Researcher: The target is a DUF2622 domain-containing protein from Enterobacterales.

Target sequence: MARSTFTVRVQLHEADWAQYEKLHAKMEESGYARQVTAESGTTYFLPDGEFSIRSSRQEGEIADEVITIANGVKDNACAVVTKSAGRAIRGLRKA

Starting nanobody, numbered sequentially: QVQLQESGGGLVQAGGSLRLSCAASGSVDSIRPTGWYRQAPGKQRELLASILYDGLTYYADSVKDRFTISRDNAKNTVYLQINSLKPEDTAVYYCNSNIRLRSGTSDEYWGQGTQVTVSS

The predicted pose of the binder on its target:
């Protein structure tokens, strides 16, 4: 089955830093990466609330999983899941 | 080699029940988010239920009162109890899991599927 790269953006509304740290931990435990490796071989940290995953699932299936995780951290979360045709990185911190 | 294998399908009369199993084998450290899907011929695959790392569950509206997902971490196995079966539940049932390997890497695996056939 062919896998695609997805970029996931989660926003927790009115959340503090501890809630975002909890979100990051739960997402990583579920297979969502907080880092991406560019073609150069350099690995970068994604912005807070942003994740990457390679999967053969559809965007909607990933979104259902992601929103379930996020709502477990704080009510009324939102998420966007994008099947990436490519990504460019500027200004991110090296891992 | 890591494998994810479904079992427990079969032929059942309408109103009946089955328990499907999704077992991970090989150099598996842990089974993580696991979802059950089904696909009937000519139809799109649909997500039925999932269980997350911390035990939170999701159910599609079409099945939430009839299906129950559970996990046995010691056996690296996820179950789907499917009750009050209807002919429209006839499909191949698949599991998908993100599995952490003993090497420390994680990856996505699909099982080969188990056929569920519900006769009227």
């Amino acid at each position: 089955m062919a896998r695609s790269t997805f970029t996931v953006r989660v926003q927790l509304h009115e959340a503090d830093w501890a809630q975002y740290e909890k979100l990051h931990a739960k997402m990583e435990e579920s297979g969502y990466a907080r880092q991406v490796t560019a073609e150069s071989g350099t690995t970068y940290f994604l912005p807070d609330g942003e994740f990457s995953i390679r999967s053969s699932r559809q965007e909607g299936e990933i979104a259902d999983e992601v929103i379930t995780i996020a709502n477990g951290v704080k009510d009324n979360a939102c998420a966007v899941v994008t099947k990436s045709a490519g990504r460019a990185i500027r200004g991110l911190r090296k891992a | 080699q890591v494998q994810l294998q479904e079992s427990g399908g079969g032929l059942v009369q309408a109103g009946g029940s089955l328990r499907l199993s999704c077992a991970a084998s090989g150099s598996v450290d842990s089974i993580r988010p696991t979802g059950w899907y089904r696909q009937a011929p000519g139809k799109q695959r649909e997500l039925l239920a999932s269980i997350l790392y911390d035990g939170l569950t999701y159910y599609a509206d079409s099945v939430k009162d009839r299906f129950t997902i559970s996990r046995d971490n010691a056996k690296n196995t996820v179950y789907l109890q499917i009750n009050s079966l209807k002919p429209e539940d006839t499909a191949v049932y698949y599991c998908n899991s993100n599995i952490r390997l003993r090497s420390g890497t994680s990856d996505e695996y699909w099982g080969q599927g188990t056929q569920v056939t519900v006769s009227s």

Modeller: All structures and changes in binding here are computed predictions, not measurements.

Researcher: The first round is D107E. The nanobody's D107, in CDR3, forms a salt bridge with target R3. What happens?

Modeller: It is predicted to be deleterious, so D107 stays. The variant has no reliable docked position. Glutamate keeps the charge but is one carbon longer, which suggests that reach matters here.

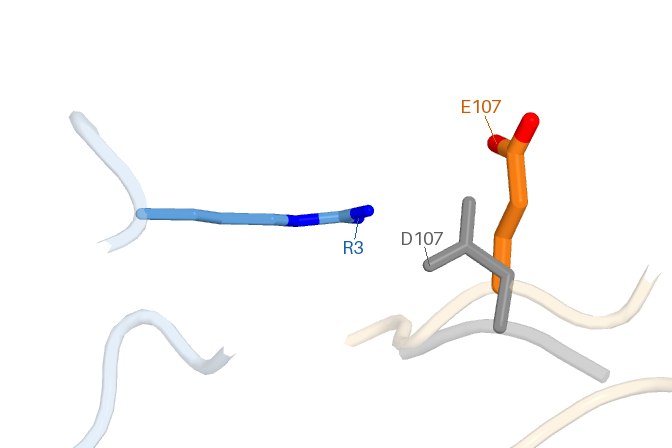
D107E beside target R3, with the old side chain gray, the new one orange and target residues blue. The close-ups each come from a single predicted structure, whose polar contacts are dashed; some don't hold up in repeat predictions, and the text doesn't count them.

Researcher: What about L52F? This CDR2 leucine rests against the target's helical residues E65, T68 and I69.

Modeller: That scores above the start and becomes the current lead. F52 touches the same residues, and its broader ring probably covers their nonpolar parts more fully.

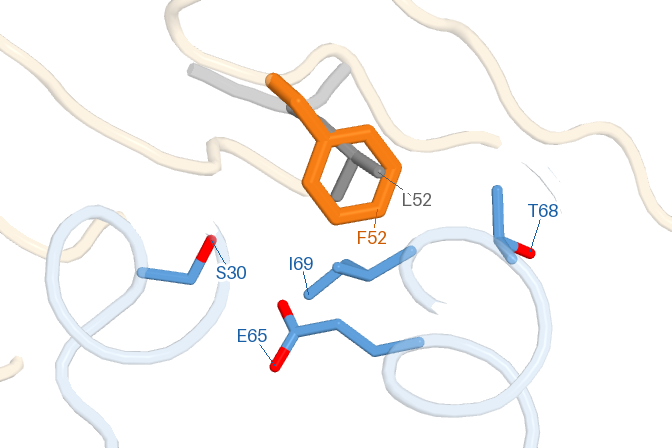
L52F with target S30, E65, T68 and I69.

Researcher: Next is D54G, at the CDR2 aspartate that pairs with target K26.

Modeller: It scores below the current lead. Glycine makes no lasting contact, and the hydrogen bond from binder Y58 to target D64 also goes. Losing the charge pair is the likely cost, though a looser loop could contribute.

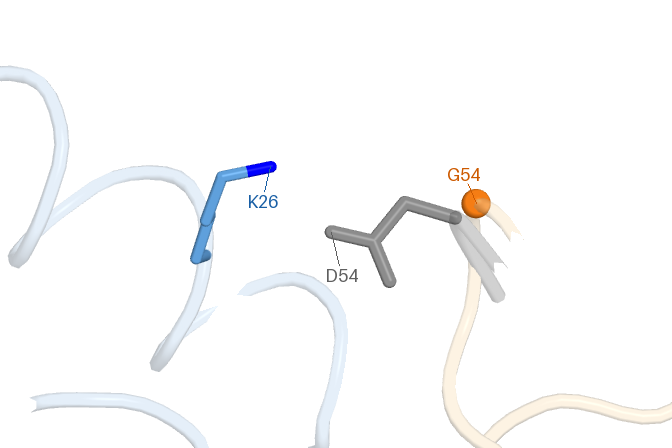
D54G with target K26.

Researcher: And E108Y? In CDR3, E108 hydrogen-bonds to target S55 and S56, lies against S55 and forms a salt bridge with R57. Its backbone also bonds to R3.

Modeller: The edit is predicted to be strongly deleterious, and no dependable binding arrangement emerges. A bulky, neutral ring presumably cannot replace a carboxylate among those hydrogen-bond donors.

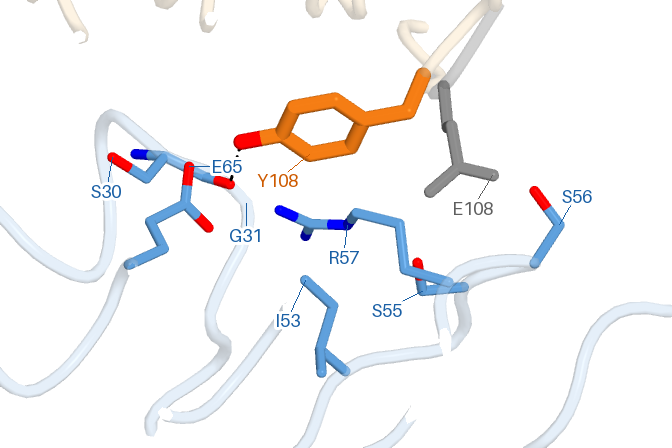
E108Y with nearby target residues, including S55, S56 and R57.

Researcher: N96A changes a CDR3 asparagine that only grazes target R57. How does it fare?

Modeller: It scores below the current lead. Alanine has no persistent contact with the target. So faint an original contact hardly explains the loss; the asparagine may help shape the loop.

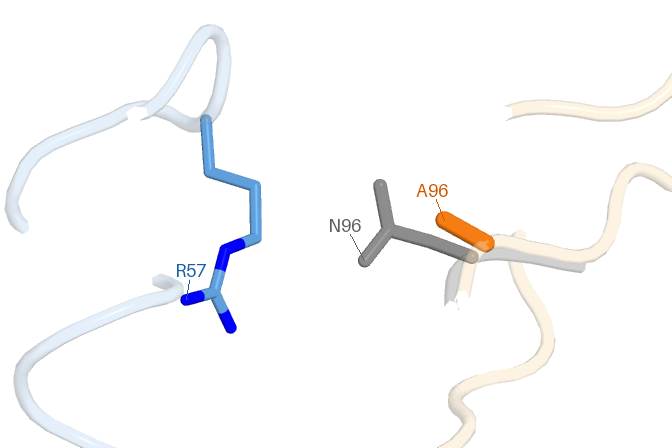
N96A with target R57.

Researcher: What does E108L do, at the glutamate that engages target R3, S55, S56 and R57?

Modeller: It scores far below the current lead, and its placement on the target is uncertain. Leucine is near glutamate's size but has no charge or side-chain hydrogen bonds, so tyrosine's bulk was probably not the whole problem.

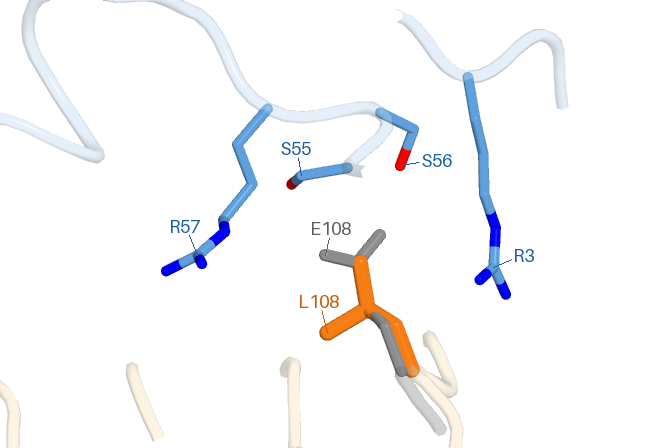
E108L laid onto the earlier design's pose, with target R3, S55, S56 and R57.

Researcher: D54Q puts an amide in place of the aspartate bridging to target K26. What is the prediction?

Modeller: It comes out deleterious. Q54 only brushes K26. Together with the glycine result, this suggests that the lysine favors a negative partner, and polarity alone falls short.

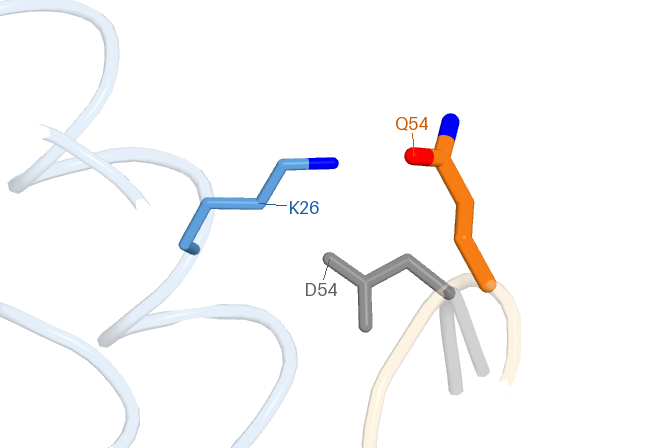
D54Q with target K26.

Researcher: This round combines P33Y and D107N. P33, in CDR1, sits against target S30, and D107 pairs with target R3.

Modeller: The pair scores below the current lead. Y33 keeps the S30 contact and adds packing and a hydrogen bond with target E65. However, N107 scarcely reaches R3, and binder Y58 loses both its hydrogen bond and its packing with target D64. Those losses may outweigh the gains, but the edits' effects cannot be separated.

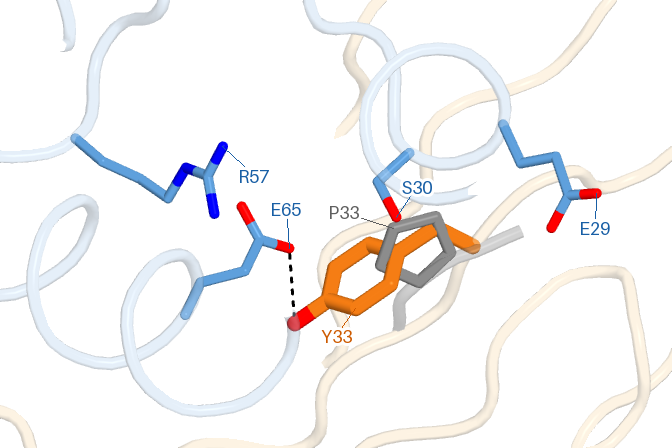
P33Y with target E29, S30, R57 and E65.

Researcher: What about N98S? This CDR3 asparagine makes only glancing contact with target S30 and G31.

Modeller: It is predicted to be deleterious. Serine's contact is just as marginal, and binder Y58 loses its hydrogen bond to target D64. The smaller side chain apparently adds nothing, though the local contacts don't explain the decline.

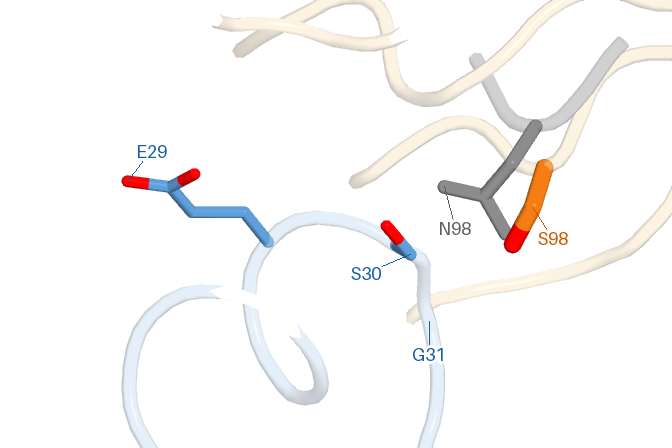
N98S with target E29, S30 and G31.

Researcher: F52Y adds a hydroxyl to the binder ring lying on target E65, T68 and I69. Where does that land?

Modeller: Below the current lead, so F52 stays. Tyrosine retains E65 and T68 but loses I69. The polar hydroxyl probably sits poorly beside isoleucine and shifts the ring.

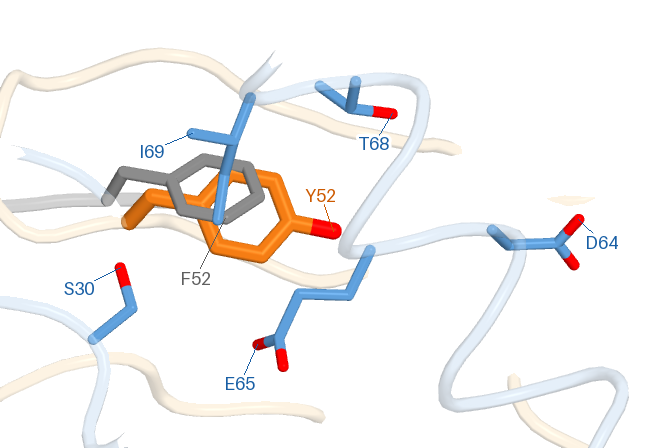
F52Y with target S30, D64, E65, T68 and I69.

Researcher: Next comes P33F alone, replacing the proline against target S30.

Modeller: The predicted effect is deleterious. F33 contacts target S30 and E65, but other contacts disappear: binder F52 with E65, binder L56 with T68, and binder Y58's hydrogen bond to D64. The ring may crowd CDR2 away from the helix, so a new contact need not be a net gain.

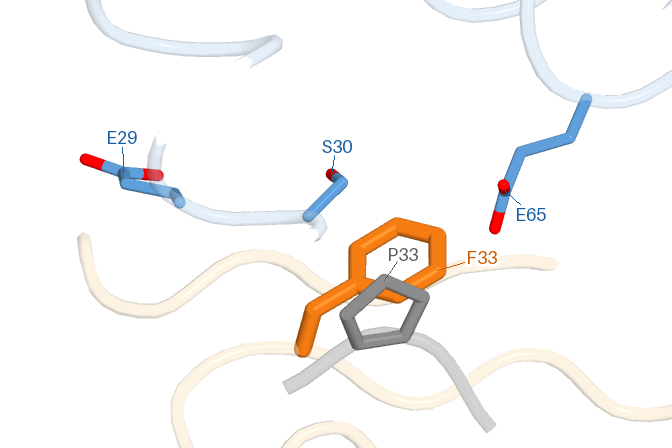
P33F with target E29, S30 and E65.

Researcher: And E108M, at the glutamate bonded to target R3, S55, S56 and R57?

Modeller: It scores far below the current lead, with no trustworthy model of the complex. Methionine is long and flexible like glutamate, which again points to the missing carboxylate as the cause.

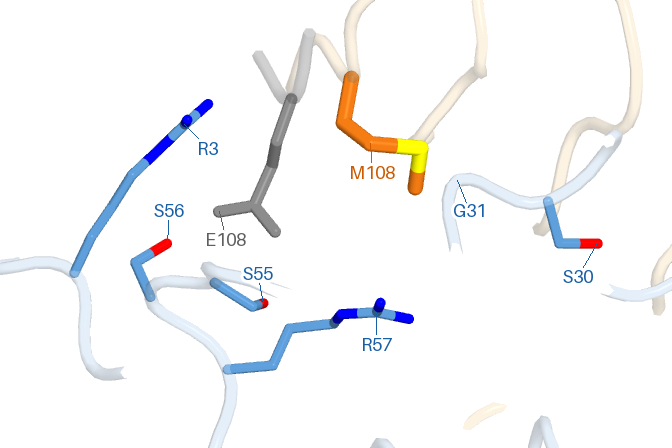
E108M with nearby target residues, including R3, S55, S56 and R57.

Researcher: N96D places a negative charge on the binder residue that skims target R57. What follows?

Modeller: It is predicted to be deleterious. D96 still hardly touches R57 and forms no salt bridge, while binder Y58 loses its bond and packing with target D64. An opposite charge nearby seems insufficient without suitable geometry.

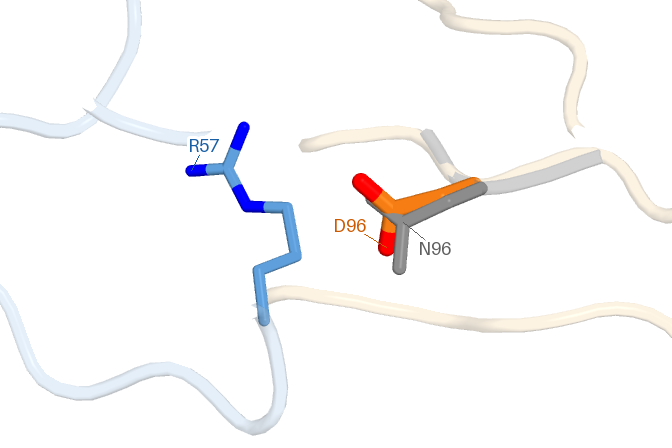
N96D with target R57.

Researcher: How about E108W, putting an indole into that network with target R3, S55, S56 and R57?

Modeller: It scores far below the current lead and has no convincing docked position. Aromatic and aliphatic replacements fare alike, suggesting that extra surface cannot substitute for glutamate's charge and hydrogen bonds.

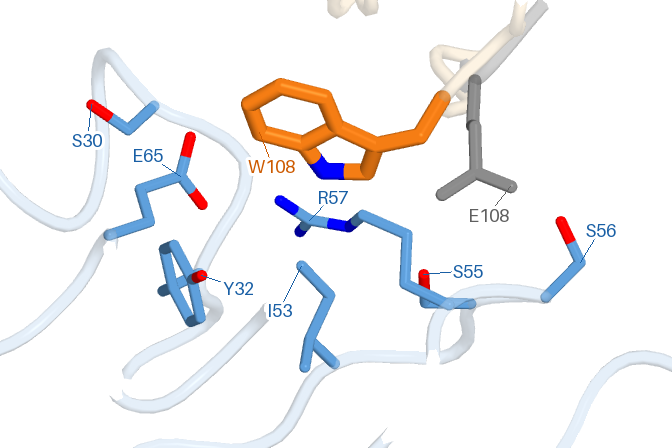
E108W with nearby target residues, including S55, S56 and R57.

Researcher: Now N98Y, at the asparagine lightly touching target S30 and G31.

Modeller: This is predicted to be strongly beneficial and joins F52 in the current lead. Y98 packs against both residues. Glycine leaves the target's backbone exposed, and a flat ring can probably cover a surface that asparagine and serine hardly reach.

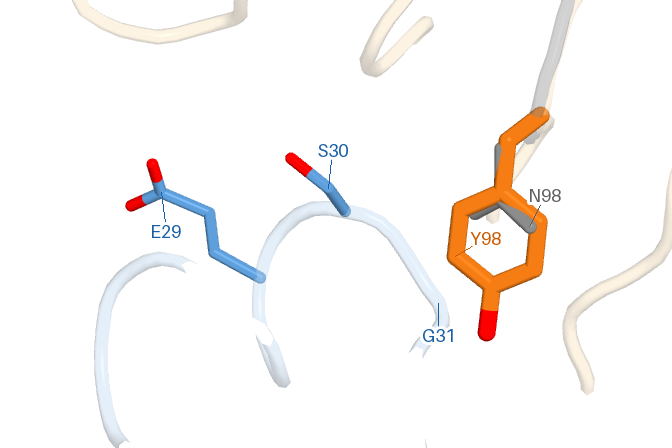
N98Y with target E29, S30 and G31.

Researcher: Then P33Q together with Y98H. Binder P33 rests on target S30, and Y98 on S30 and G31.

Modeller: The combination scores above the current lead, and both edits are kept. Q33 still lies against S30 and now hydrogen-bonds to it and to target E65, while H98 preserves the ring's contacts. Binder S50 gains packing and a hydrogen bond with E65, and a close approach of like charges, binder D54 and target E29, disappears. A flexible amide may suit this polar spot better than a bulky ring at 33, but neither edit can be credited alone.

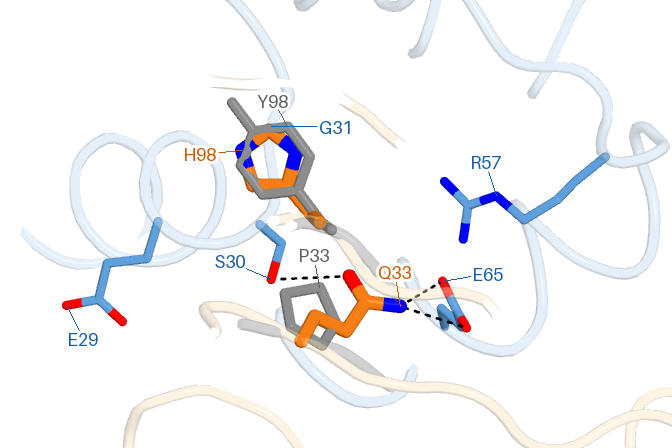
P33Q and Y98H with target E29, S30, G31, R57 and E65.

Researcher: Which design is best overall?

Modeller: That one, carrying P33Q, L52F and N98H relative to the start. It scores far above the starting nanobody, and its interface is predicted with confidence.

Final sequence: QVQLQESGGGLVQAGGSLRLSCAASGSVDSIRQTGWYRQAPGKQRELLASIFYDGLTYYADSVKDRFTISRDNAKNTVYLQINSLKPEDTAVYYCNSHIRLRSGTSDEYWGQGTQVTVSS

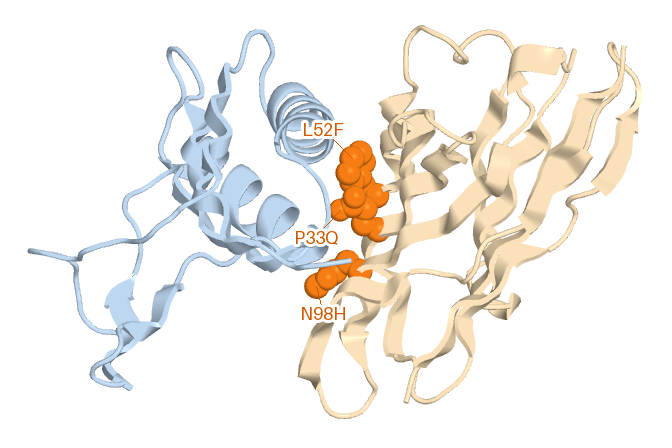
The final complex, with the target pale blue, the binder pale orange and side chains differing from the start as orange spheres.

Researcher: What does this target want from a binder?

Modeller: The predictions favor glutamate at binder position 108 above all, serving target S55, S56 and R57. They also favor aspartates at 107 and 54, opposite target R3 and K26, and keeping asparagine at 96.

For packing, they favor phenylalanine at 52 against target E65, T68 and I69, and a ring at 98 over S30 and G31. Glutamine at 33, bonding to S30 and E65, is favored alongside histidine at 98. Binder Y58 on target D64, R45 on E61 and W110 on S56 also support the modelled interface, though none was varied.

The predictions argue against removing those acids, lengthening 107, shrinking 98, adding a hydroxyl to F52 or placing a bulky aromatic at 33.